# Fitting a nanobody to an anti-sigma factor antagonist

The surface this nanobody covered is part helix and part loop. It belongs to an anti-sigma factor antagonist from Pseudomonadota, and it mixes small polar residues and hydrophobic side chains with a lysine and an arginine.

Target sequence: MNLTTETVDGKTVLRLGEPRLDAHNSGELKDFMLRLLEGGGRHLIVDLSPVSFIDSSGLGALLSGQKNAALRSGAFMLAGLQPRVHAMFELTRLHRVFEIYSTVEDALRGE

Starting nanobody: EVQLVESGGGVVQPGGSLRLSCVASRILFRFLDFAWYRQTPGNQRDWLATIDDDGSTKYADSVKGRFTVSRDNAKNTVYLQMNSLRPEDTALYYCRDELLDYWGQGTLVTVSS

Co-folded model of the target and the binder:
Amino acid sequence: MNLTTETVDGKTVLRLGEPRLDAHNSGELKDFMLRLLEGGGRHLIVDLSPVSFIDSSGLGALLSGQKNAALRSGAFMLAGLQPRVHAMFELTRLHRVFEIYSTVEDALRGE
Amino acid sequence: EVQLVESGGGVVQPGGSLRLSCVASRILFRFLDFAWYRQTPGNQRDWLATIDDDGSTKYADSVKGRFTVSRDNAKNTVYLQMNSLRPEDTALYYCRDELLDYWGQGTLVTVSS
Repeated sequence: MNLTTETVDGKTVLRLGEPRLDAHNSGELKDFMLRLLEGGGRHLIVDLSPVSFIDSSGLGALLSGQKNAALRSGAFMLAGLQPRVHAMFELTRLHRVFEIYSTVEDALRGE
Repeated sequence: EVQLVESGGGVVQPGGSLRLSCVASRILFRFLDFAWYRQTPGNQRDWLATIDDDGSTKYADSVKGRFTVSRDNAKNTVYLQMNSLRPEDTALYYCRDELLDYWGQGTLVTVSS
């Protein structure tokens, strides 16, 4: 899975360089986020702007990231959801769970 | 959409056992945390037990050693095994989706002779 990280103002921006987040790659994403949090990262911003498709396994991986961040008194934010992906969050009621921003820049500002 | 349906309540003698079930109609069931609560008339709901997605459990002191929470992800079901029941365990029992704050309608447990 194509994952890149960048530290900006003490926050970790995790970019998914894949058009799909599904059963084939969600386990790898889940494990990667957990390692970042175990390693001391407390503020994750997940950049989903490249992602055009997500299924229940992908949503499950993001839920795991949220839960693991919360357990460590950290923050977990999503950014750049394409309209089709955002609709999936609304259908599953997960838009109520996550802090969602239009862009990574907005997430970094807390706006 | 989340629906939580509790069942397995009934009337039992002191010292008896019951197993409650909570069926959740959610495609994300295996990723969710669930809890059991109970409520007596005139009181707020009391937390009893939590089971997280990996099967880790926590219990209120009042039920430790008597109640066991478990889950079956293949059946989208959470269980509460209640042993050594006492009259003070008489209550309406609820399951709850801890993430999205959805509640079932409850199942009544009555412990009396």

Nothing was measured in a lab: every structure and outcome here was computed. Residues are numbered sequentially along each chain, without an antibody numbering scheme. Each trial was compared with the working design, the best so far. At first that was the starting nanobody, which the model could not place reliably on the target.

## L28W and D53E

The L28W/D53E variant's predicted grip on the target was looser than before. The substitutions enlarged a hydrophobic side chain in CDR1 and lengthened an acid in CDR2. Neither design docked convincingly, so contacts could not explain the loss.

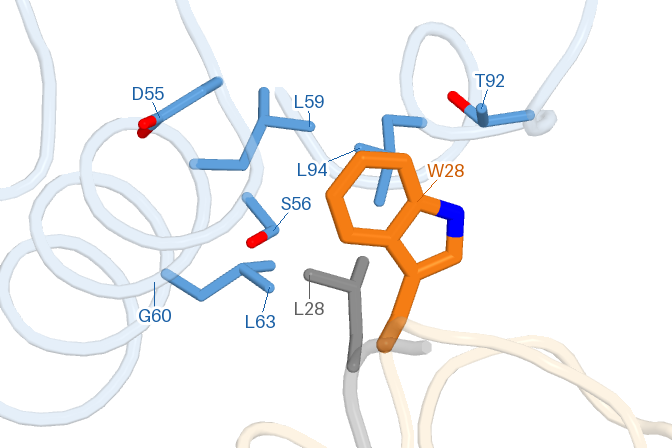
L28W near target Leu59, Thr92 and Leu94, with the old side chain gray, the new one orange and target residues blue. Only one of the repeated predictions is pictured each time, with dashes for its possible hydrogen bonds; a bond that most other predictions lack is treated as absent in the text.

## L28F

Consider L28F. Relative to the working design, predicted affinity was lowered. An aromatic ring may have suited this CDR1 position less well than leucine, though the binder's placement remained uncertain.

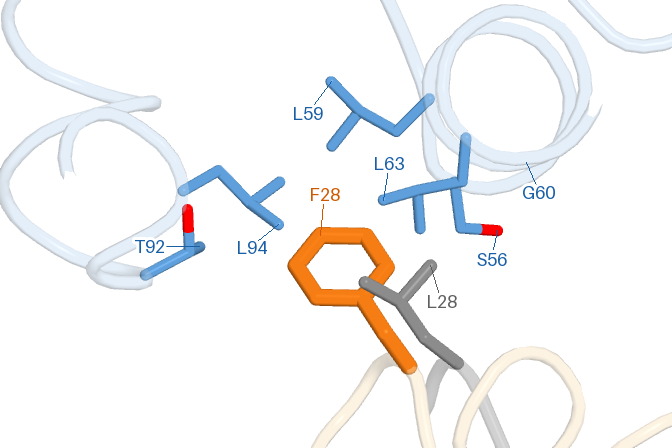
L28F with target Ser56, Leu59, Thr92 and Leu94.

## D52Q and D53Q

With D52Q and D53Q, the binder's modelled hold loosened. Two CDR2 acids became neutral amides, but without a reliable structure the cause stayed unclear.

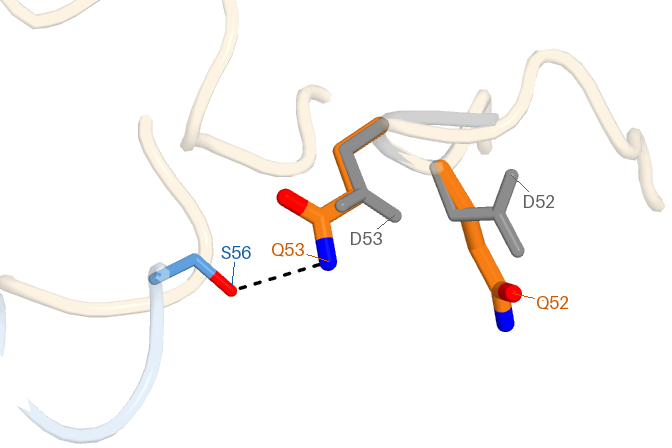
D52Q and D53Q near target Ser56, with the old binder laid onto the new pose.

## L99I

According to the structural model, L99I increased binding. The nanobody now settled into a credible position, with Ile99 in CDR3 grazing target Leu63 and Val97. Such light contact hardly explained the gain; perhaps isoleucine's branching near the backbone helped shape the loop. L99I entered the working design.

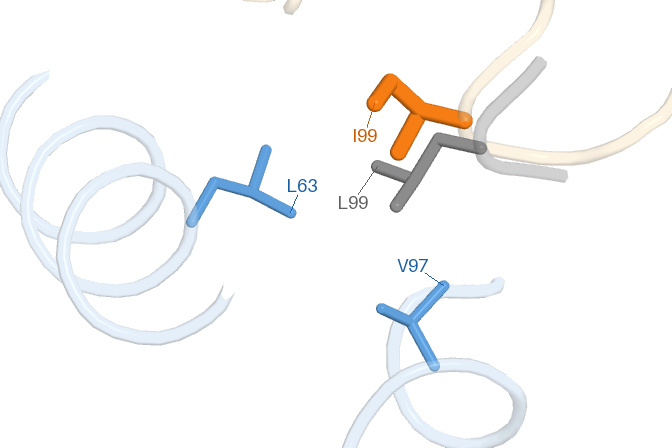
L99I with target Leu63 and Val97.

## Y102Q

The Y102Q variant's predicted grip was about as tight as before. In CDR3, Tyr102 had brushed target Arg93 and Arg96, whereas glutamine hydrogen-bonded to Arg93. The exchange looked roughly even, and tyrosine stayed.

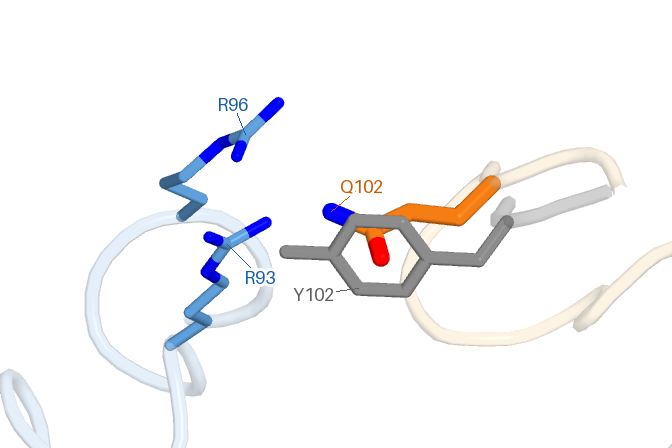
Y102Q with target Arg93 and Arg96.

## D53L

Consider D53L. Predicted affinity fell sharply. The binder's Asp53 had formed a salt bridge with target Lys67, and with leucine there the model could no longer place the nanobody. Losing that charge pair was the likely cause.

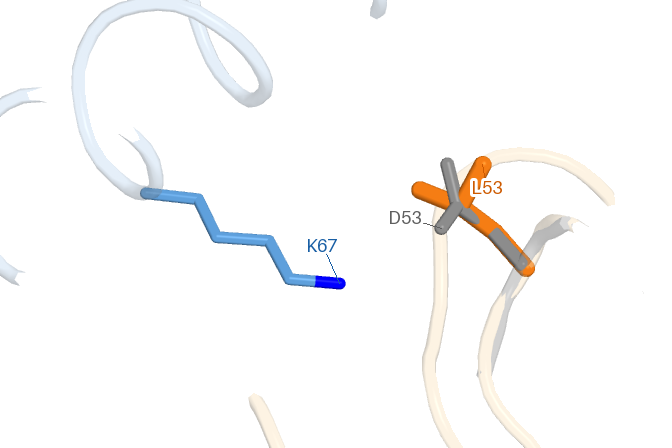
D53L near target Lys67, with the variant laid onto the earlier design's pose.

## L28E and R30G

With L28E and R30G, the modelled hold loosened greatly, and the docking became unreliable. In CDR1, Leu28 had nestled against target Ser56, Leu59, Thr92 and Leu94, while Arg30 hydrogen-bonded to target Ser57. Putting a charge among leucines or removing that bond could each have hurt.

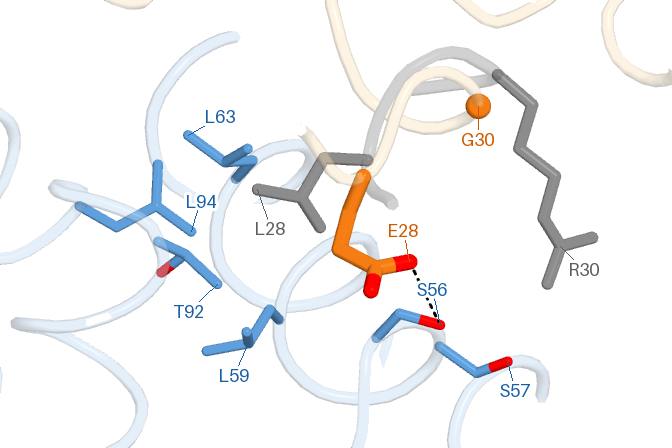
L28E and R30G with target Ser57, Leu59, Thr92 and Leu94.

## R30Y and F31Y

According to the model, R30Y with F31Y greatly decreased binding, leaving no dependable complex. The binder's Arg30 had bonded to target Ser57, and its Phe31 had lain against target Ser56, Ser57 and Gly60. An added hydroxyl may have crowded that close fit, but the two effects could not be separated.

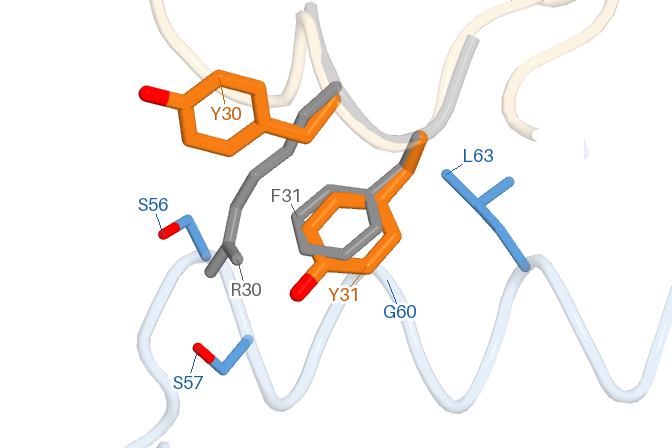
R30Y and F31Y with target Ser56, Ser57 and Gly60.

## D53Y and I99L

The D53Y/I99L variant's predicted grip was far looser, and its position was uncertain. It gave up Asp53's salt bridge to target Lys67 and restored the original leucine where Ile99 had grazed target Leu63 and Val97. Earlier single substitutions suggested that both were costly.

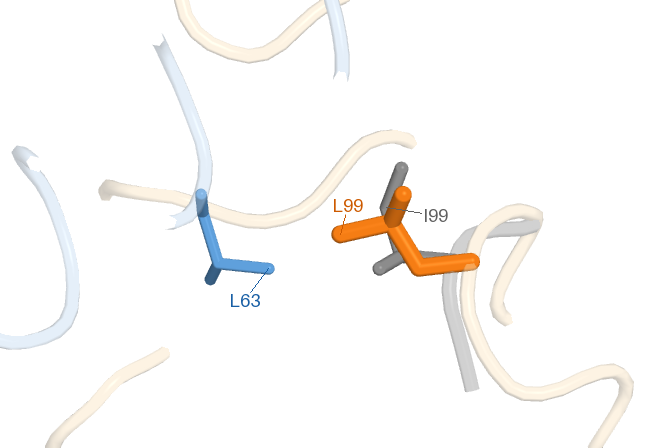
I99L near target Leu63, with the variant laid onto the earlier design's pose.

## S56I and L100R

Consider S56I and L100R. Predicted affinity rose substantially. The binder's position 56, in CDR2, made no lasting target contact as either residue. In CDR3, Leu100 had rested against target Arg93; arginine kept that contact, added packing against Leu94 and hydrogen-bonded to the backbone of Thr92.

Arginine's long stem and hydrogen-bonding tip plausibly suited this junction of helix and loop. The contacts pointed toward L100R, but neither substitution was tested alone. Both joined L99I in the working design.

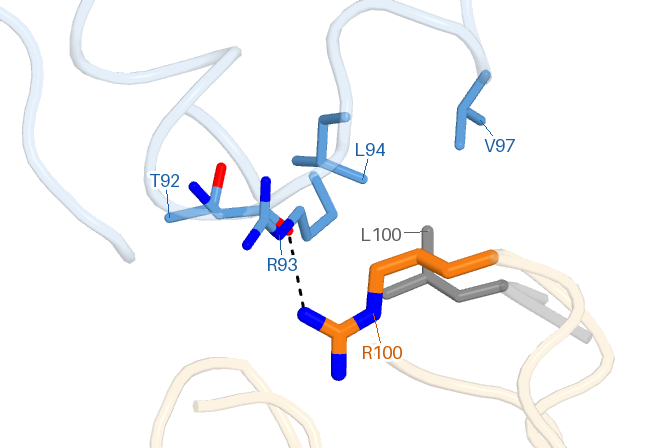
L100R with target Thr92, Arg93, Leu94 and Val97.

## D53T

With D53T, the modelled hold loosened. Threonine only skimmed target Lys67, where aspartate had made a salt bridge. As with leucine, the missing negative charge was a likely reason.

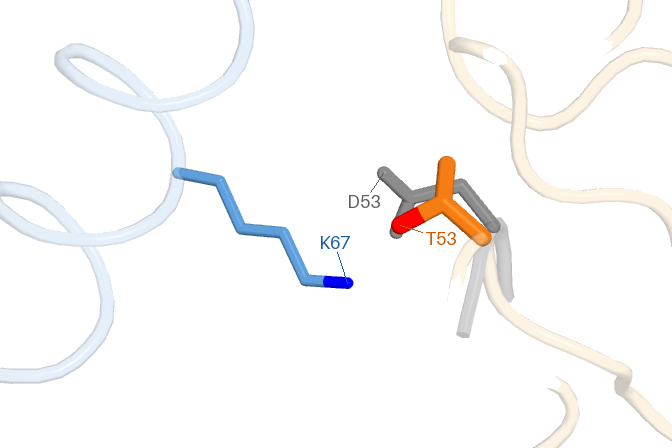
D53T with target Lys67.

## F31N

According to the model, F31N decreased binding. Phenylalanine had covered target Ser56, Ser57 and Gly60, but asparagine reached only Gly60, and the binder's Leu28 also lost contact with target Leu59. Glycine leaves a helix face open, which probably favored a broad ring lying across it.

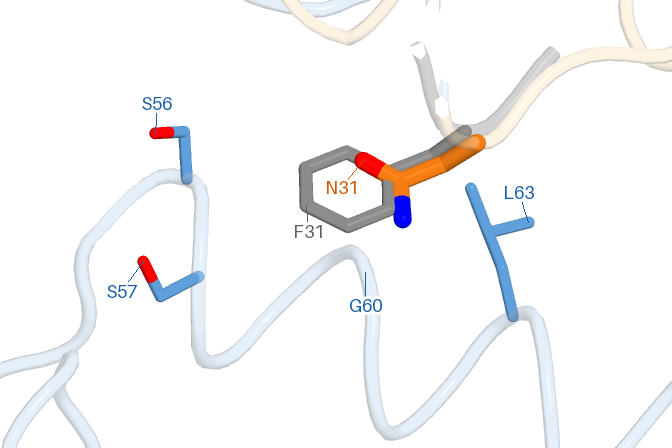
F31N with target Ser56, Ser57, Gly60 and Leu63.

## I27N

The I27N variant's predicted grip was essentially unchanged. Both side chains at this CDR1 position made only glancing contact with target Thr92, so their chemistry seemed to matter little. Isoleucine stayed.

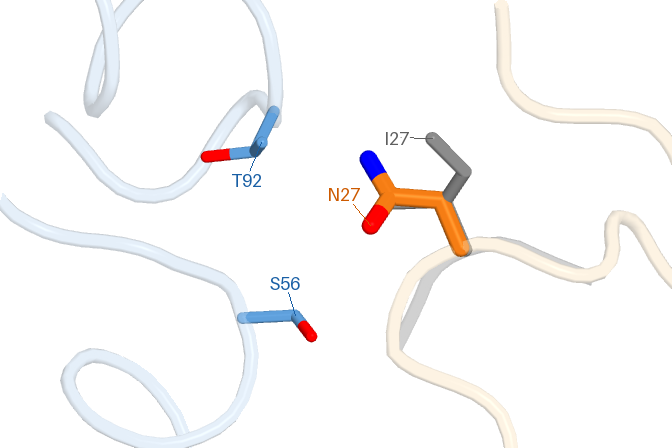
I27N with target Ser56 and Thr92.

## F31Q and D33K

Consider F31Q and D33K. Predicted affinity dropped steeply. Glutamine kept only the target Gly60 contact, losing both serines. Also in CDR1, Asp33 had formed a salt bridge with target Lys67, while its replacement found no stable partner. Charge repulsion may have compounded the lost packing.

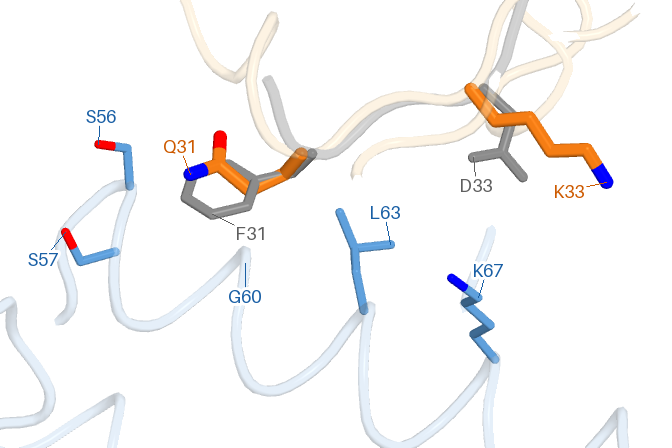
F31Q and D33K with target Ser56, Ser57, Gly60 and Lys67.

## L28K and I99W

With L28K and I99W, the modelled hold loosened greatly, and no clear binding position remained. Lysine put a charge where Leu28 had met target Leu59 and Leu94, and tryptophan added bulk where Ile99 now sat against target Val97. Either could have disrupted the fit.

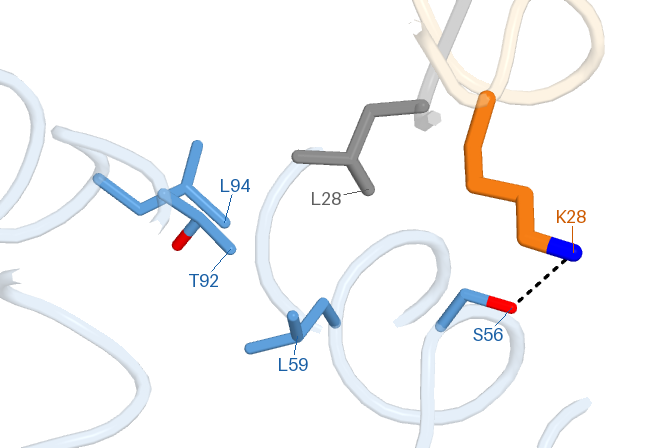
L28K with target Ser56, Leu59, Thr92 and Leu94.

## D33Q and D53Y

According to the model, D33Q with D53Y greatly decreased binding. Both binder aspartates had paired with target Lys67, and without them the docking was unreliable. This fitted the earlier losses at position 53 but did not isolate position 33.

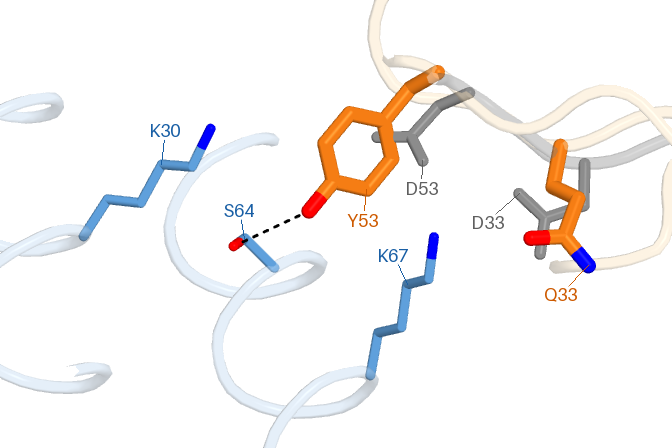
D33Q and D53Y with target Lys30, Ser64 and Lys67.

## D33F

The D33F variant's predicted grip was neither tighter nor looser to any clear degree. Phenylalanine leaned against target Lys67 in place of the salt bridge, while the binder's Asp52 and Asp54 formed new bridges to that lysine. These neighbors apparently compensated. The working design kept Asp33.

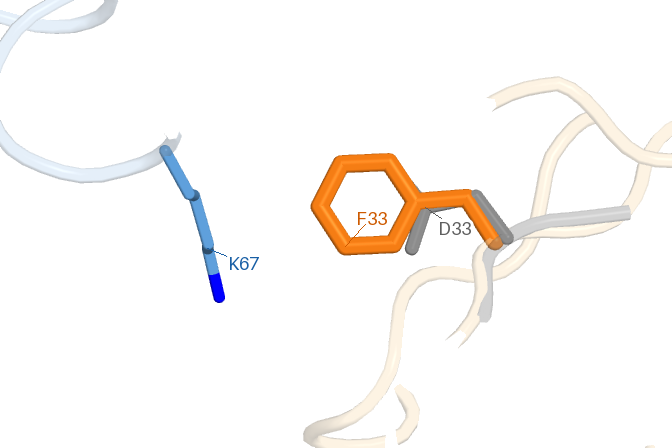
D33F with target Lys67.

## The final design

The best design overall carried S56I, L99I and L100R. It was predicted to bind far better than the start, although confidence in its modelled interface was only moderate.

Final nanobody: EVQLVESGGGVVQPGGSLRLSCVASRILFRFLDFAWYRQTPGNQRDWLATIDDDGITKYADSVKGRFTVSRDNAKNTVYLQMNSLRPEDTALYYCRDEIRDYWGQGTLVTVSS

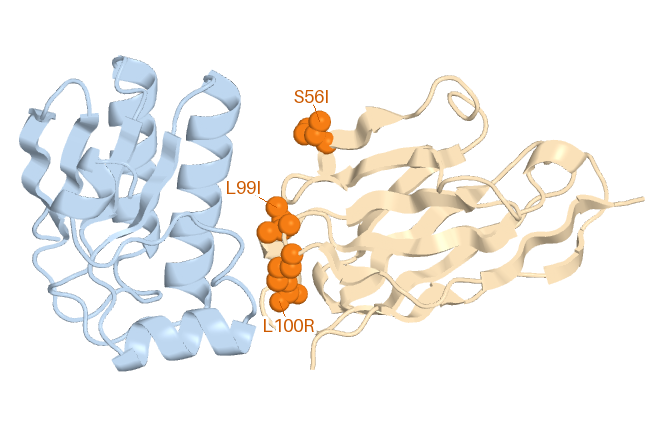
The final complex, with the target pale blue, the binder pale orange and side chains that differ from the start as orange spheres.

## What this target wants

The predictions favored hydrophobic packing from CDR1: Leu28 against target Ser56, Leu59, Thr92 and Leu94, and Phe31 across target Ser56, Ser57 and Gly60. Aromatics at binder position 28 fared worse in the starting background, and charges there appeared only in unfavorable pairs. Polar replacements for Phe31 also fared poorly, as did both pairs that removed Arg30.

Target Lys67 favored nearby negative charge. Asp53 was the acid to keep, since every variant that replaced it lost predicted affinity. Asp33 could give way to phenylalanine when neighboring acids stepped in, though a lysine there looked best avoided.

In CDR3, the predictions favored isoleucine over leucine at position 99, beside target Val97. They also favored Arg100, introduced together with Ile56, reaching the target's Thr92 backbone and lying along Arg93 and Leu94. The binder's framework Val2 and its Tyr102 flanked target Arg93, and peripheral positions 27 and 102 each tolerated a polar amide.